A methionine on one of the target's helices sits in the middle of this binding site, with other oily side chains nearby and polar ones around the rim. The target is a response regulator receiver domain-containing protein from Seleniivibrio, and the binder is a nanobody, numbered sequentially along its chain. Every structure and effect described here comes from computer prediction, not experiment.

Target sequence: MRKRVLLIDDEEYFRSSVKIALKREGIQVTDEQDGTDGMRNIMLSMSTGDLYDLIILDIMMPGLTGIDILEFILQNELDIPVIVVTGYMDYDLRFFCSNIKRIKVMEKPFSHDMLVSEVLSMLSGGANER

Starting nanobody: QVQLQESGGGLVQPGGSLRLSCAASGDVSSISFLGWYRQSPGKQRELVATITSGGKTHHVYSVKGRFTISRENAKNAWYLQMNSLKPEDTGVYYCHALLSGGGDSWGQGTQVTVSS

Co-folded model of the target and the binder:
Amino acid sequence: MRKRVLLIDDEEYFRSSVKIALKREGIQVTDEQDGTDGMRNIMLSMSTGDLYDLIILDIMMPGLTGIDILEFILQNELDIPVIVVTGYMDYDLRFFCSNIKRIKVMEKPFSHDMLVSEVLSMLSGGANER
Amino acid sequence: QVQLQESGGGLVQPGGSLRLSCAASGDVSSISFLGWYRQSPGKQRELVATITSGGKTHHVYSVKGRFTISRENAKNAWYLQMNSLKPEDTGVYYCHALLSGGGDSWGQGTQVTVSS
């Protein structure tokens, strides 16, 4: 059925553009501008049992960060593919890449086509493994 | 339906401690996540800590090591132990319950002020 993607990024233009591009591929997108709202959506999906099929996550956000969300995912053994988007590779993400089964890191800048391609690839990879 | 009531806020000096309490009533067994949020003056409400019905906890980076969320099952009560308080911890603290099936409930809030 329709795949559900959660997009957490504080840049409004980026969020709007990615949401449009993914919707053209038949993907349902929920977007949030900060980590607190993003985290609440993850917790809501766990409470209802209707998990997201993929999370696109910015690390550099004010307040609750993408690192907090990655830690939450790992602590709760949440089996959801994650694409981390970052402007600079100034964080050591090796721990998360070693411990989260399906995680990819994409360094900005990249085209929306590149991000859409990666999303589609990860959504297909998850389906093939099950 | 779940009703939440916070208590334990107050004025404290930097380096001090406070213990916030959240008492729950109603359909308490439906709570899948309980969280503490805070709203500092001029800022958006932000998550501080959360605990699952199974007892797993998460504390955000800015309070990790200083704050501890916990639950007392016999009393349908949750706590936020706040140690080594800083002026930036000042704000209104809210208890929030996220229910199985997707409903939620907020408390009314309790003021915490950290000032010399």

That methionine is the target's Met43. At the start, the binder covers it with Phe33 from CDR1, Thr50 from CDR2 and Leu98 from CDR3, the CDRs being its variable loops. The binder's framework also takes part, lying against the target's Thr36, Met39 and Leu64. Each mutant below is made from the best design so far and compared with it.

Does the mutant with Ser32 to Glu, Phe33 to Ser and Leu98 to Val bind more tightly?

Prediction: No, binding is far weaker, and no reliable pose emerges. Ser32, in CDR1, had hydrogen-bonded to the target's Ser47. Phe33 had covered the target's Met43, Met46 and Phe72, and Leu98 its Met43, Leu44 and Ser47. Shrinking both oily side chains probably exposes this patch, though the three changes cannot be separated.

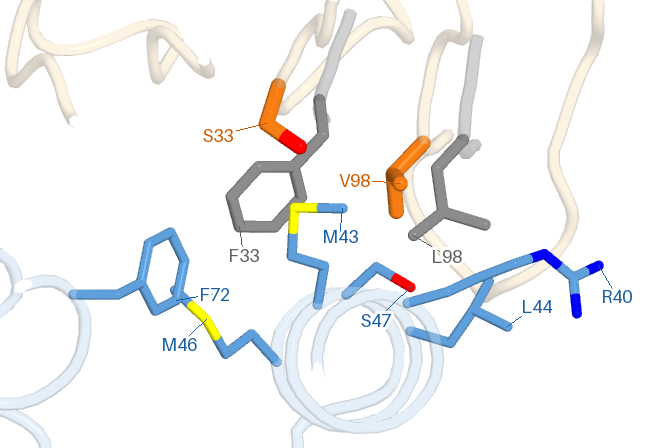
Leu98 to Val and Phe33 to Ser near the target's Met43, Leu44 and Phe72, with old side chains gray, new ones orange and target residues blue. Each close-up shows one of several predicted models, with close polar atoms joined by dashes; the text counts only contacts that most of the models share.

Does Ser100 to Tyr, in CDR3, improve or worsen binding?

Prediction: It improves it. Both side chains only graze the target's Ser47, so the contacts do not explain the gain. Tyr100 is carried forward.

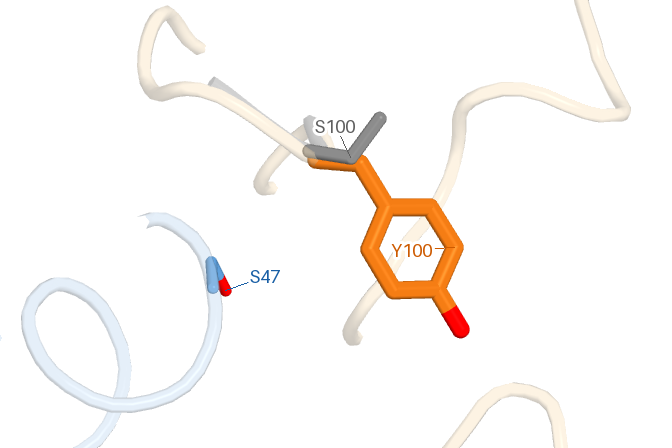
Ser100 to Tyr beside the target's Ser47.

Might Ser32 to Asn, Thr52 to Phe and Leu98 to Arg together make a poorer binder?

Prediction: Yes, a much poorer one, without a dependable pose. Thr52, in CDR2, had only brushed the target's Asn76. Arginine at 98 is a plausible culprit, bringing charge to where leucine met the target's oily Met43 and Leu44, but it is not tested alone.

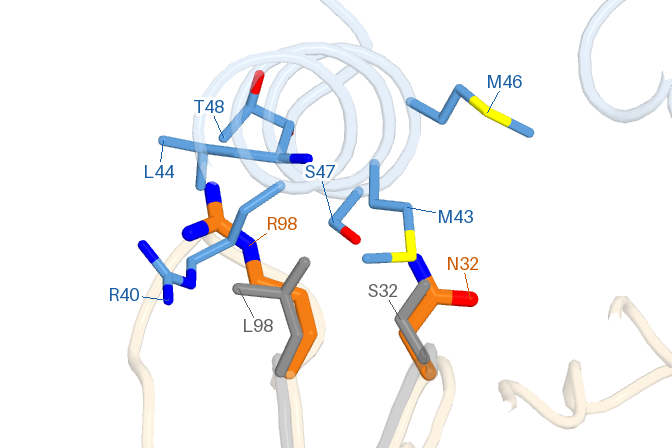
Leu98 to Arg and Ser32 to Asn, laid onto the earlier design's pose, near the target's Met43, Leu44 and Ser47.

Is Ser32 to Arg likely to hurt the interaction?

Prediction: No, it probably stays the same. Arginine still rests against the target's Ser47 but loses the hydrogen bond, which suggests that bond is dispensable here. The best design so far keeps Ser32.

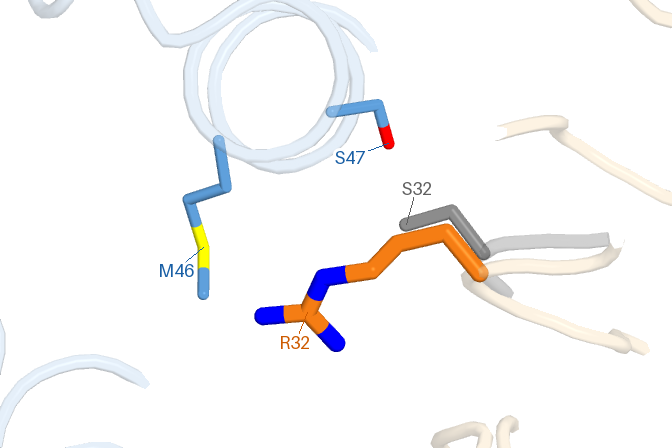
Ser32 to Arg near the target's Met46 and Ser47.

Do Leu99 to Gln and Gly102 to Gln, both in CDR3, tighten binding?

Prediction: No, binding is far weaker. Leu99 had skimmed the target's Ser47, and Gly102 its Leu44 and Thr48; neither glutamine makes a lasting contact. The binder's Tyr100 settles against the target's Ser47, but Leu98 leaves that residue and Gly101 loses its backbone-to-backbone hydrogen bond to it. Glycine allows turns that other residues resist, so the loop may have changed shape.

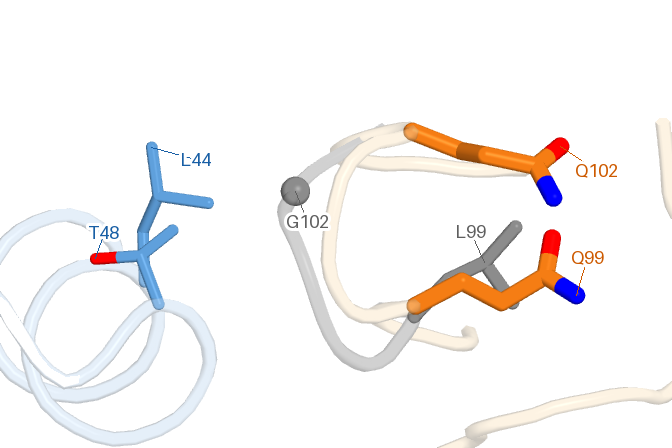
Gly102 to Gln and Leu99 to Gln near the target's Leu44 and Thr48.

Do Phe33 to Tyr, Lys56 to Arg and Leu98 to Ile improve or worsen binding?

Prediction: They worsen it greatly, leaving no trustworthy pose. Lys56, in CDR2, had made only glancing contact with the target's Gln75 and Asn76. Tyrosine's hydroxyl may sit badly among the target's Met43, Met46 and Phe72, but this mutant cannot assign the blame.

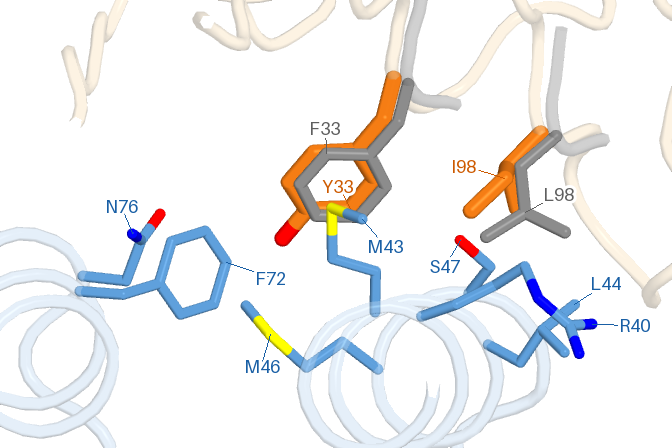
Phe33 to Tyr and Leu98 to Ile near the target's Met43, Leu44, Met46 and Phe72.

Should we expect poorer binding from His58 to Arg?

Prediction: Yes, far poorer, and the model cannot place the binder with confidence. This CDR2 histidine had lain against the target's Asp68 and Phe72 and hydrogen-bonded to its Gln75. Despite the acidic neighbour, a long, positive side chain seems a poor substitute for a compact ring.

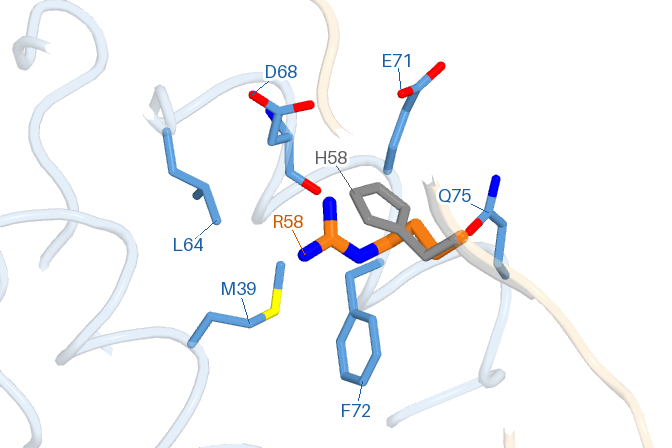
His58 to Arg, laid onto the earlier design's pose, near the target's Asp68, Glu71, Phe72 and Gln75.

Will Phe33 to Leu hurt the interaction?

Prediction: Yes, it likely hurts badly, and no convincing pose remains. Leucine is oily too, but it probably lacks the breadth to span the target's Met43, Met46 and Phe72 as the ring does.

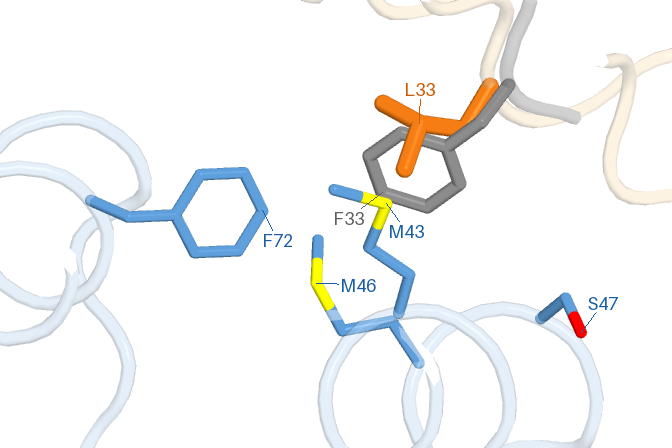
Phe33 to Leu near the target's Met43, Met46 and Phe72.

Does the mutant with His58 to Phe and Asp104 to Glu bind more tightly?

Prediction: Yes, it does. Phe58 gives up the hydrogen bond to the target's Gln75 but adds its Met39 and Glu71 to the packing against Asp68 and Phe72. In CDR3, Asp104 had no steady partner, whereas Glu104 forms a salt bridge with the target's Arg40.

Elsewhere, the binder's Thr57 gains a backbone hydrogen bond to the target's Gln75, and His96 meets the target's Arg40, while Leu98 slips off the target's Ser47. Wider packing and charge pairing could both contribute, and both changes are kept.

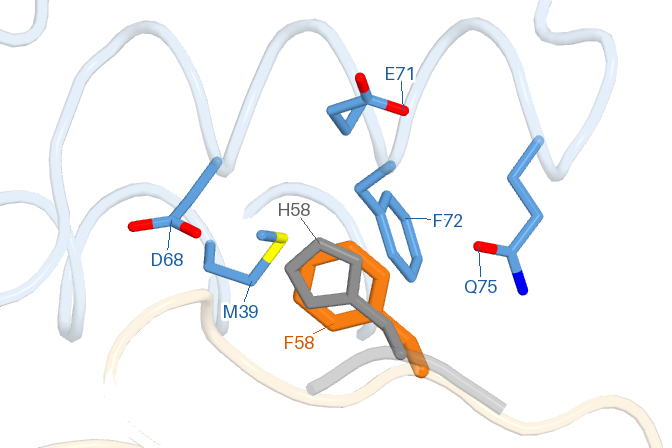
His58 to Phe among the target's Met39, Asp68, Glu71, Phe72 and Gln75.

Is binding better or worse with Ser32 to Thr, Phe58 to Leu and Tyr100 to Phe?

Prediction: Worse. Thr32 preserves the hydrogen bond to the target's Ser47, and Phe100 grazes that residue as tyrosine did. Leu58, however, holds only the target's Phe72, letting go of Met39, Asp68 and Glu71. Losing the ring is the likeliest cause.

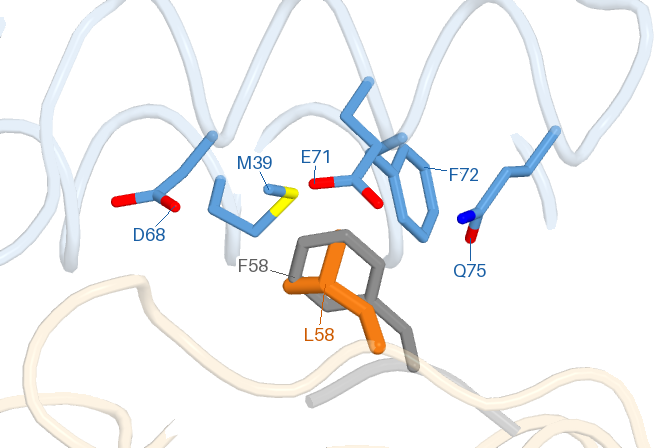
Phe58 to Leu near the target's Met39, Asp68, Glu71 and Phe72.

Might Ser32 to Leu with Phe58 to Tyr bind more poorly?

Prediction: Yes, much more poorly. Leu32 touches the target's Ser47 without a hydrogen bond. Tyr58 keeps most of the ring's packing, reaches the target's Gln75 and hydrogen-bonds to its Asp68 backbone, but the binder's Thr57 loses its bond to Gln75. The hydroxyl may nudge CDR2 out of place, though the contacts hardly account for so large a drop.

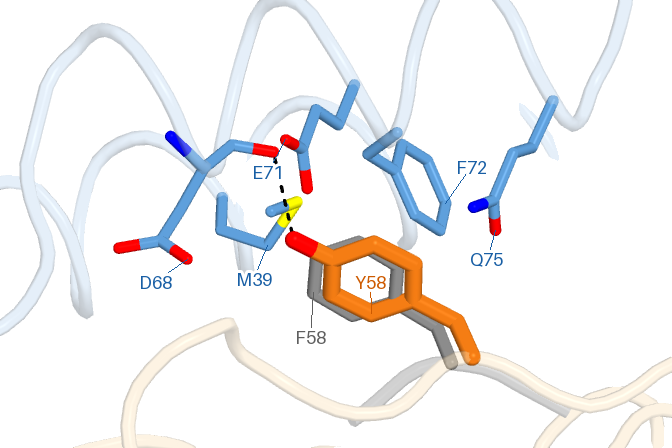
Phe58 to Tyr near the target's Asp68, Glu71, Phe72 and Gln75.

Are Phe33 to Trp and Glu104 to Asp likely to do harm?

Prediction: Yes, they likely weaken binding. Trp33 covers the same patch as phenylalanine and adds a hydrogen bond to the target's Ser47, while Asp104 retains the salt bridge to its Arg40. Yet the binder's Ser32 packing and Gly101 backbone bond with the target's Ser47 disappear, and Phe58 leaves the target's Asp68. The bulkier ring may push its neighbours away.

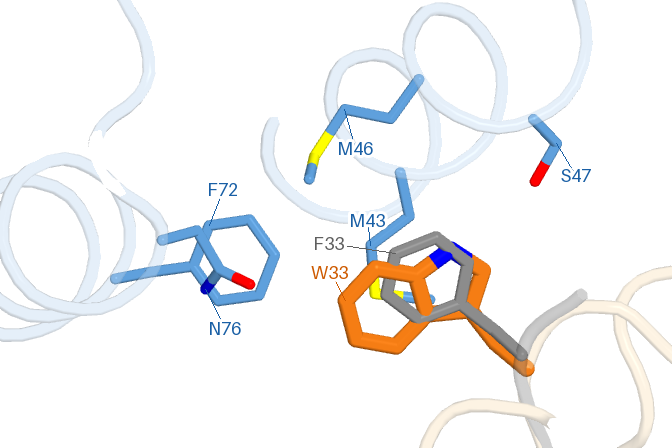
Phe33 to Trp near the target's Met43, Met46, Ser47 and Phe72.

Do Thr52 to Asn, Thr57 to Lys and Leu98 to Ile give tighter binding?

Prediction: Yes, binding is tighter. Asn52 lightly touches the target's Asn76, where threonine now had no steady contact. Lys57, in CDR2, keeps the backbone bond to the target's Gln75. Ile98 covers the target's Met43 and Leu44 as leucine did, and the binder's Glu104 now also meets Leu44.

These small shifts single out no cause, and all three changes are carried forward. Isoleucine is evidently acceptable at 98 here, although an earlier mutant containing it fared badly.

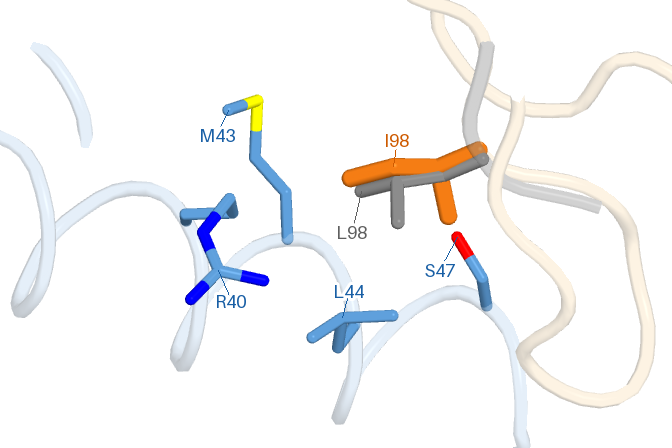
Leu98 to Ile near the target's Met43 and Leu44.

Do Phe33 to Leu, Lys56 to Ile and Lys57 to Thr improve or worsen binding?

Prediction: They worsen it. Leu33 reaches the target's Met43 but not Met46 or Phe72, and the binder's Ser32 loses its bond to the target's Ser47. Lys56 had by now been resting on the target's Gln75 and hydrogen-bonding to its backbone. Ile56 and Thr57 only brush that residue, so both positions lose their bonds to it.

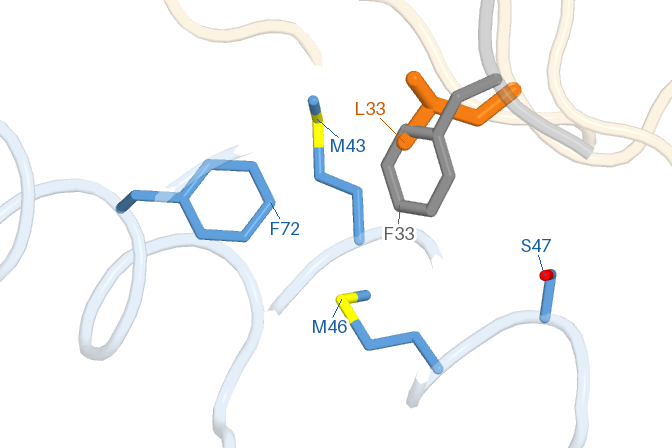
Phe33 to Leu beside the target's Met43, Met46, Ser47 and Phe72.

Should Phe33 to Leu and Lys56 to Ile bind more poorly if Lys57 stays?

Prediction: Yes, poorer binding is expected. Leu33 again holds only the target's Met43, and the hydrogen bonds to its Ser47 from Ser32 and to its Gln75 from positions 56 and 57 again vanish. The drop therefore does not require threonine at 57, and it fits leucine's earlier showing at 33.

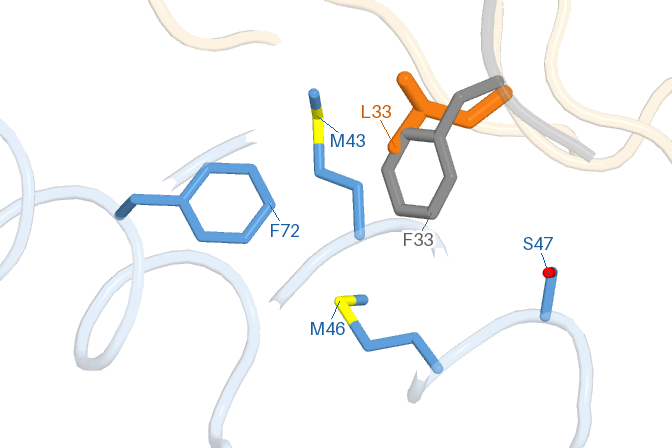
Phe33 to Leu with the target's Met43, Met46 and Phe72.

Is Lys56 to Arg likely to hurt?

Prediction: No, the interaction probably stays the same. Arginine, also long and positive, reproduces lysine's packing and hydrogen bond with the target's Gln75. Extra contact with its Asn76 brings no clear gain, so Lys56 stays.

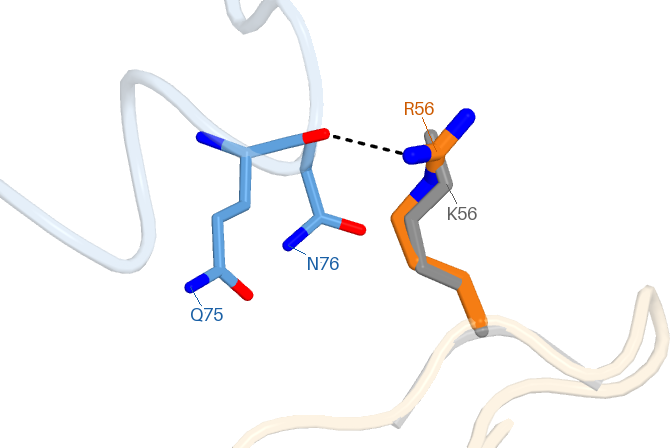
Lys56 to Arg near the target's Gln75 and Asn76.

Does the mutant with Ser32 to Asn and Lys56 to Ile bind more tightly?

Prediction: No, binding is essentially unchanged, and neither change is kept. Asn32 maintains the hydrogen bond to the target's Ser47 and packs against it. Ile56 rests on the target's Gln75, but positions 56 and 57 lose their bonds there, while the binder's Asn52 gains one to the target's Asn76. This tolerance points to Leu33 as the main problem in the earlier mutants with Ile56.

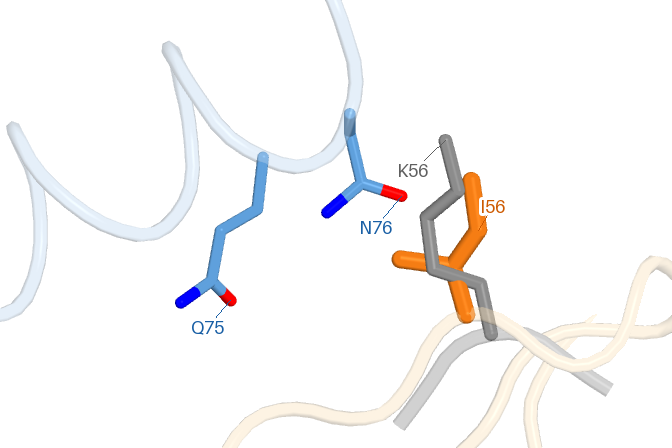
Lys56 to Ile near the target's Gln75 and Asn76.

The best design overall combines Thr52 to Asn, Thr57 to Lys, His58 to Phe, Leu98 to Ile, Ser100 to Tyr and Asp104 to Glu. Its interface is confidently modelled, and it is predicted to bind far better than the starting nanobody.

Final nanobody: QVQLQESGGGLVQPGGSLRLSCAASGDVSSISFLGWYRQSPGKQRELVATINSGGKKFHVYSVKGRFTISRENAKNAWYLQMNSLKPEDTGVYYCHAILYGGGESWGQGTQVTVSS

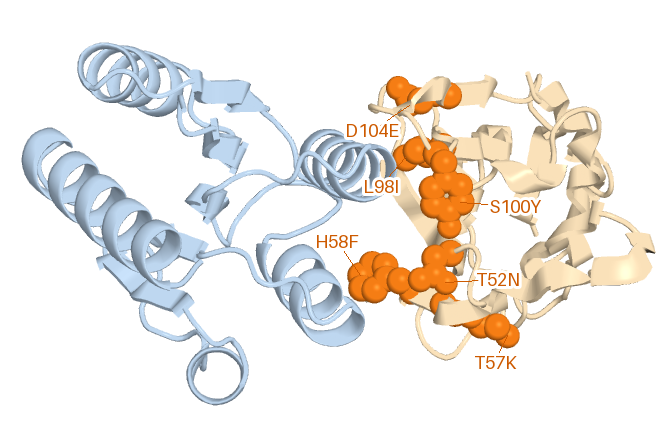
The final complex, with the target pale blue, the binder pale orange and side chains that differ from the start as orange spheres.

For this target, the predictions favor phenylalanine at binder position 33, over the target's Met43, Met46 and Phe72, and another at 58, against its Met39, Asp68, Glu71 and Phe72. They favor leucine or isoleucine at 98 for the target's Met43 and Leu44, and an acid at 104 for its Arg40, with glutamate in the best design. Tyrosine at 100 helps for reasons the contacts leave open. The framework contacts persist but go untested, while rim positions 32 and 56 accept some variety.

The predictions argue against leucine at 33, arginine at 58, and disturbing the CDR3 turn that holds the binder's Gly101 against the target's Ser47. Other replacements for either phenylalanine, and valine or arginine at 98, also fare poorly, though only in combination with other changes. A well-fitted oily core appears to matter more here than extra hydrogen bonds.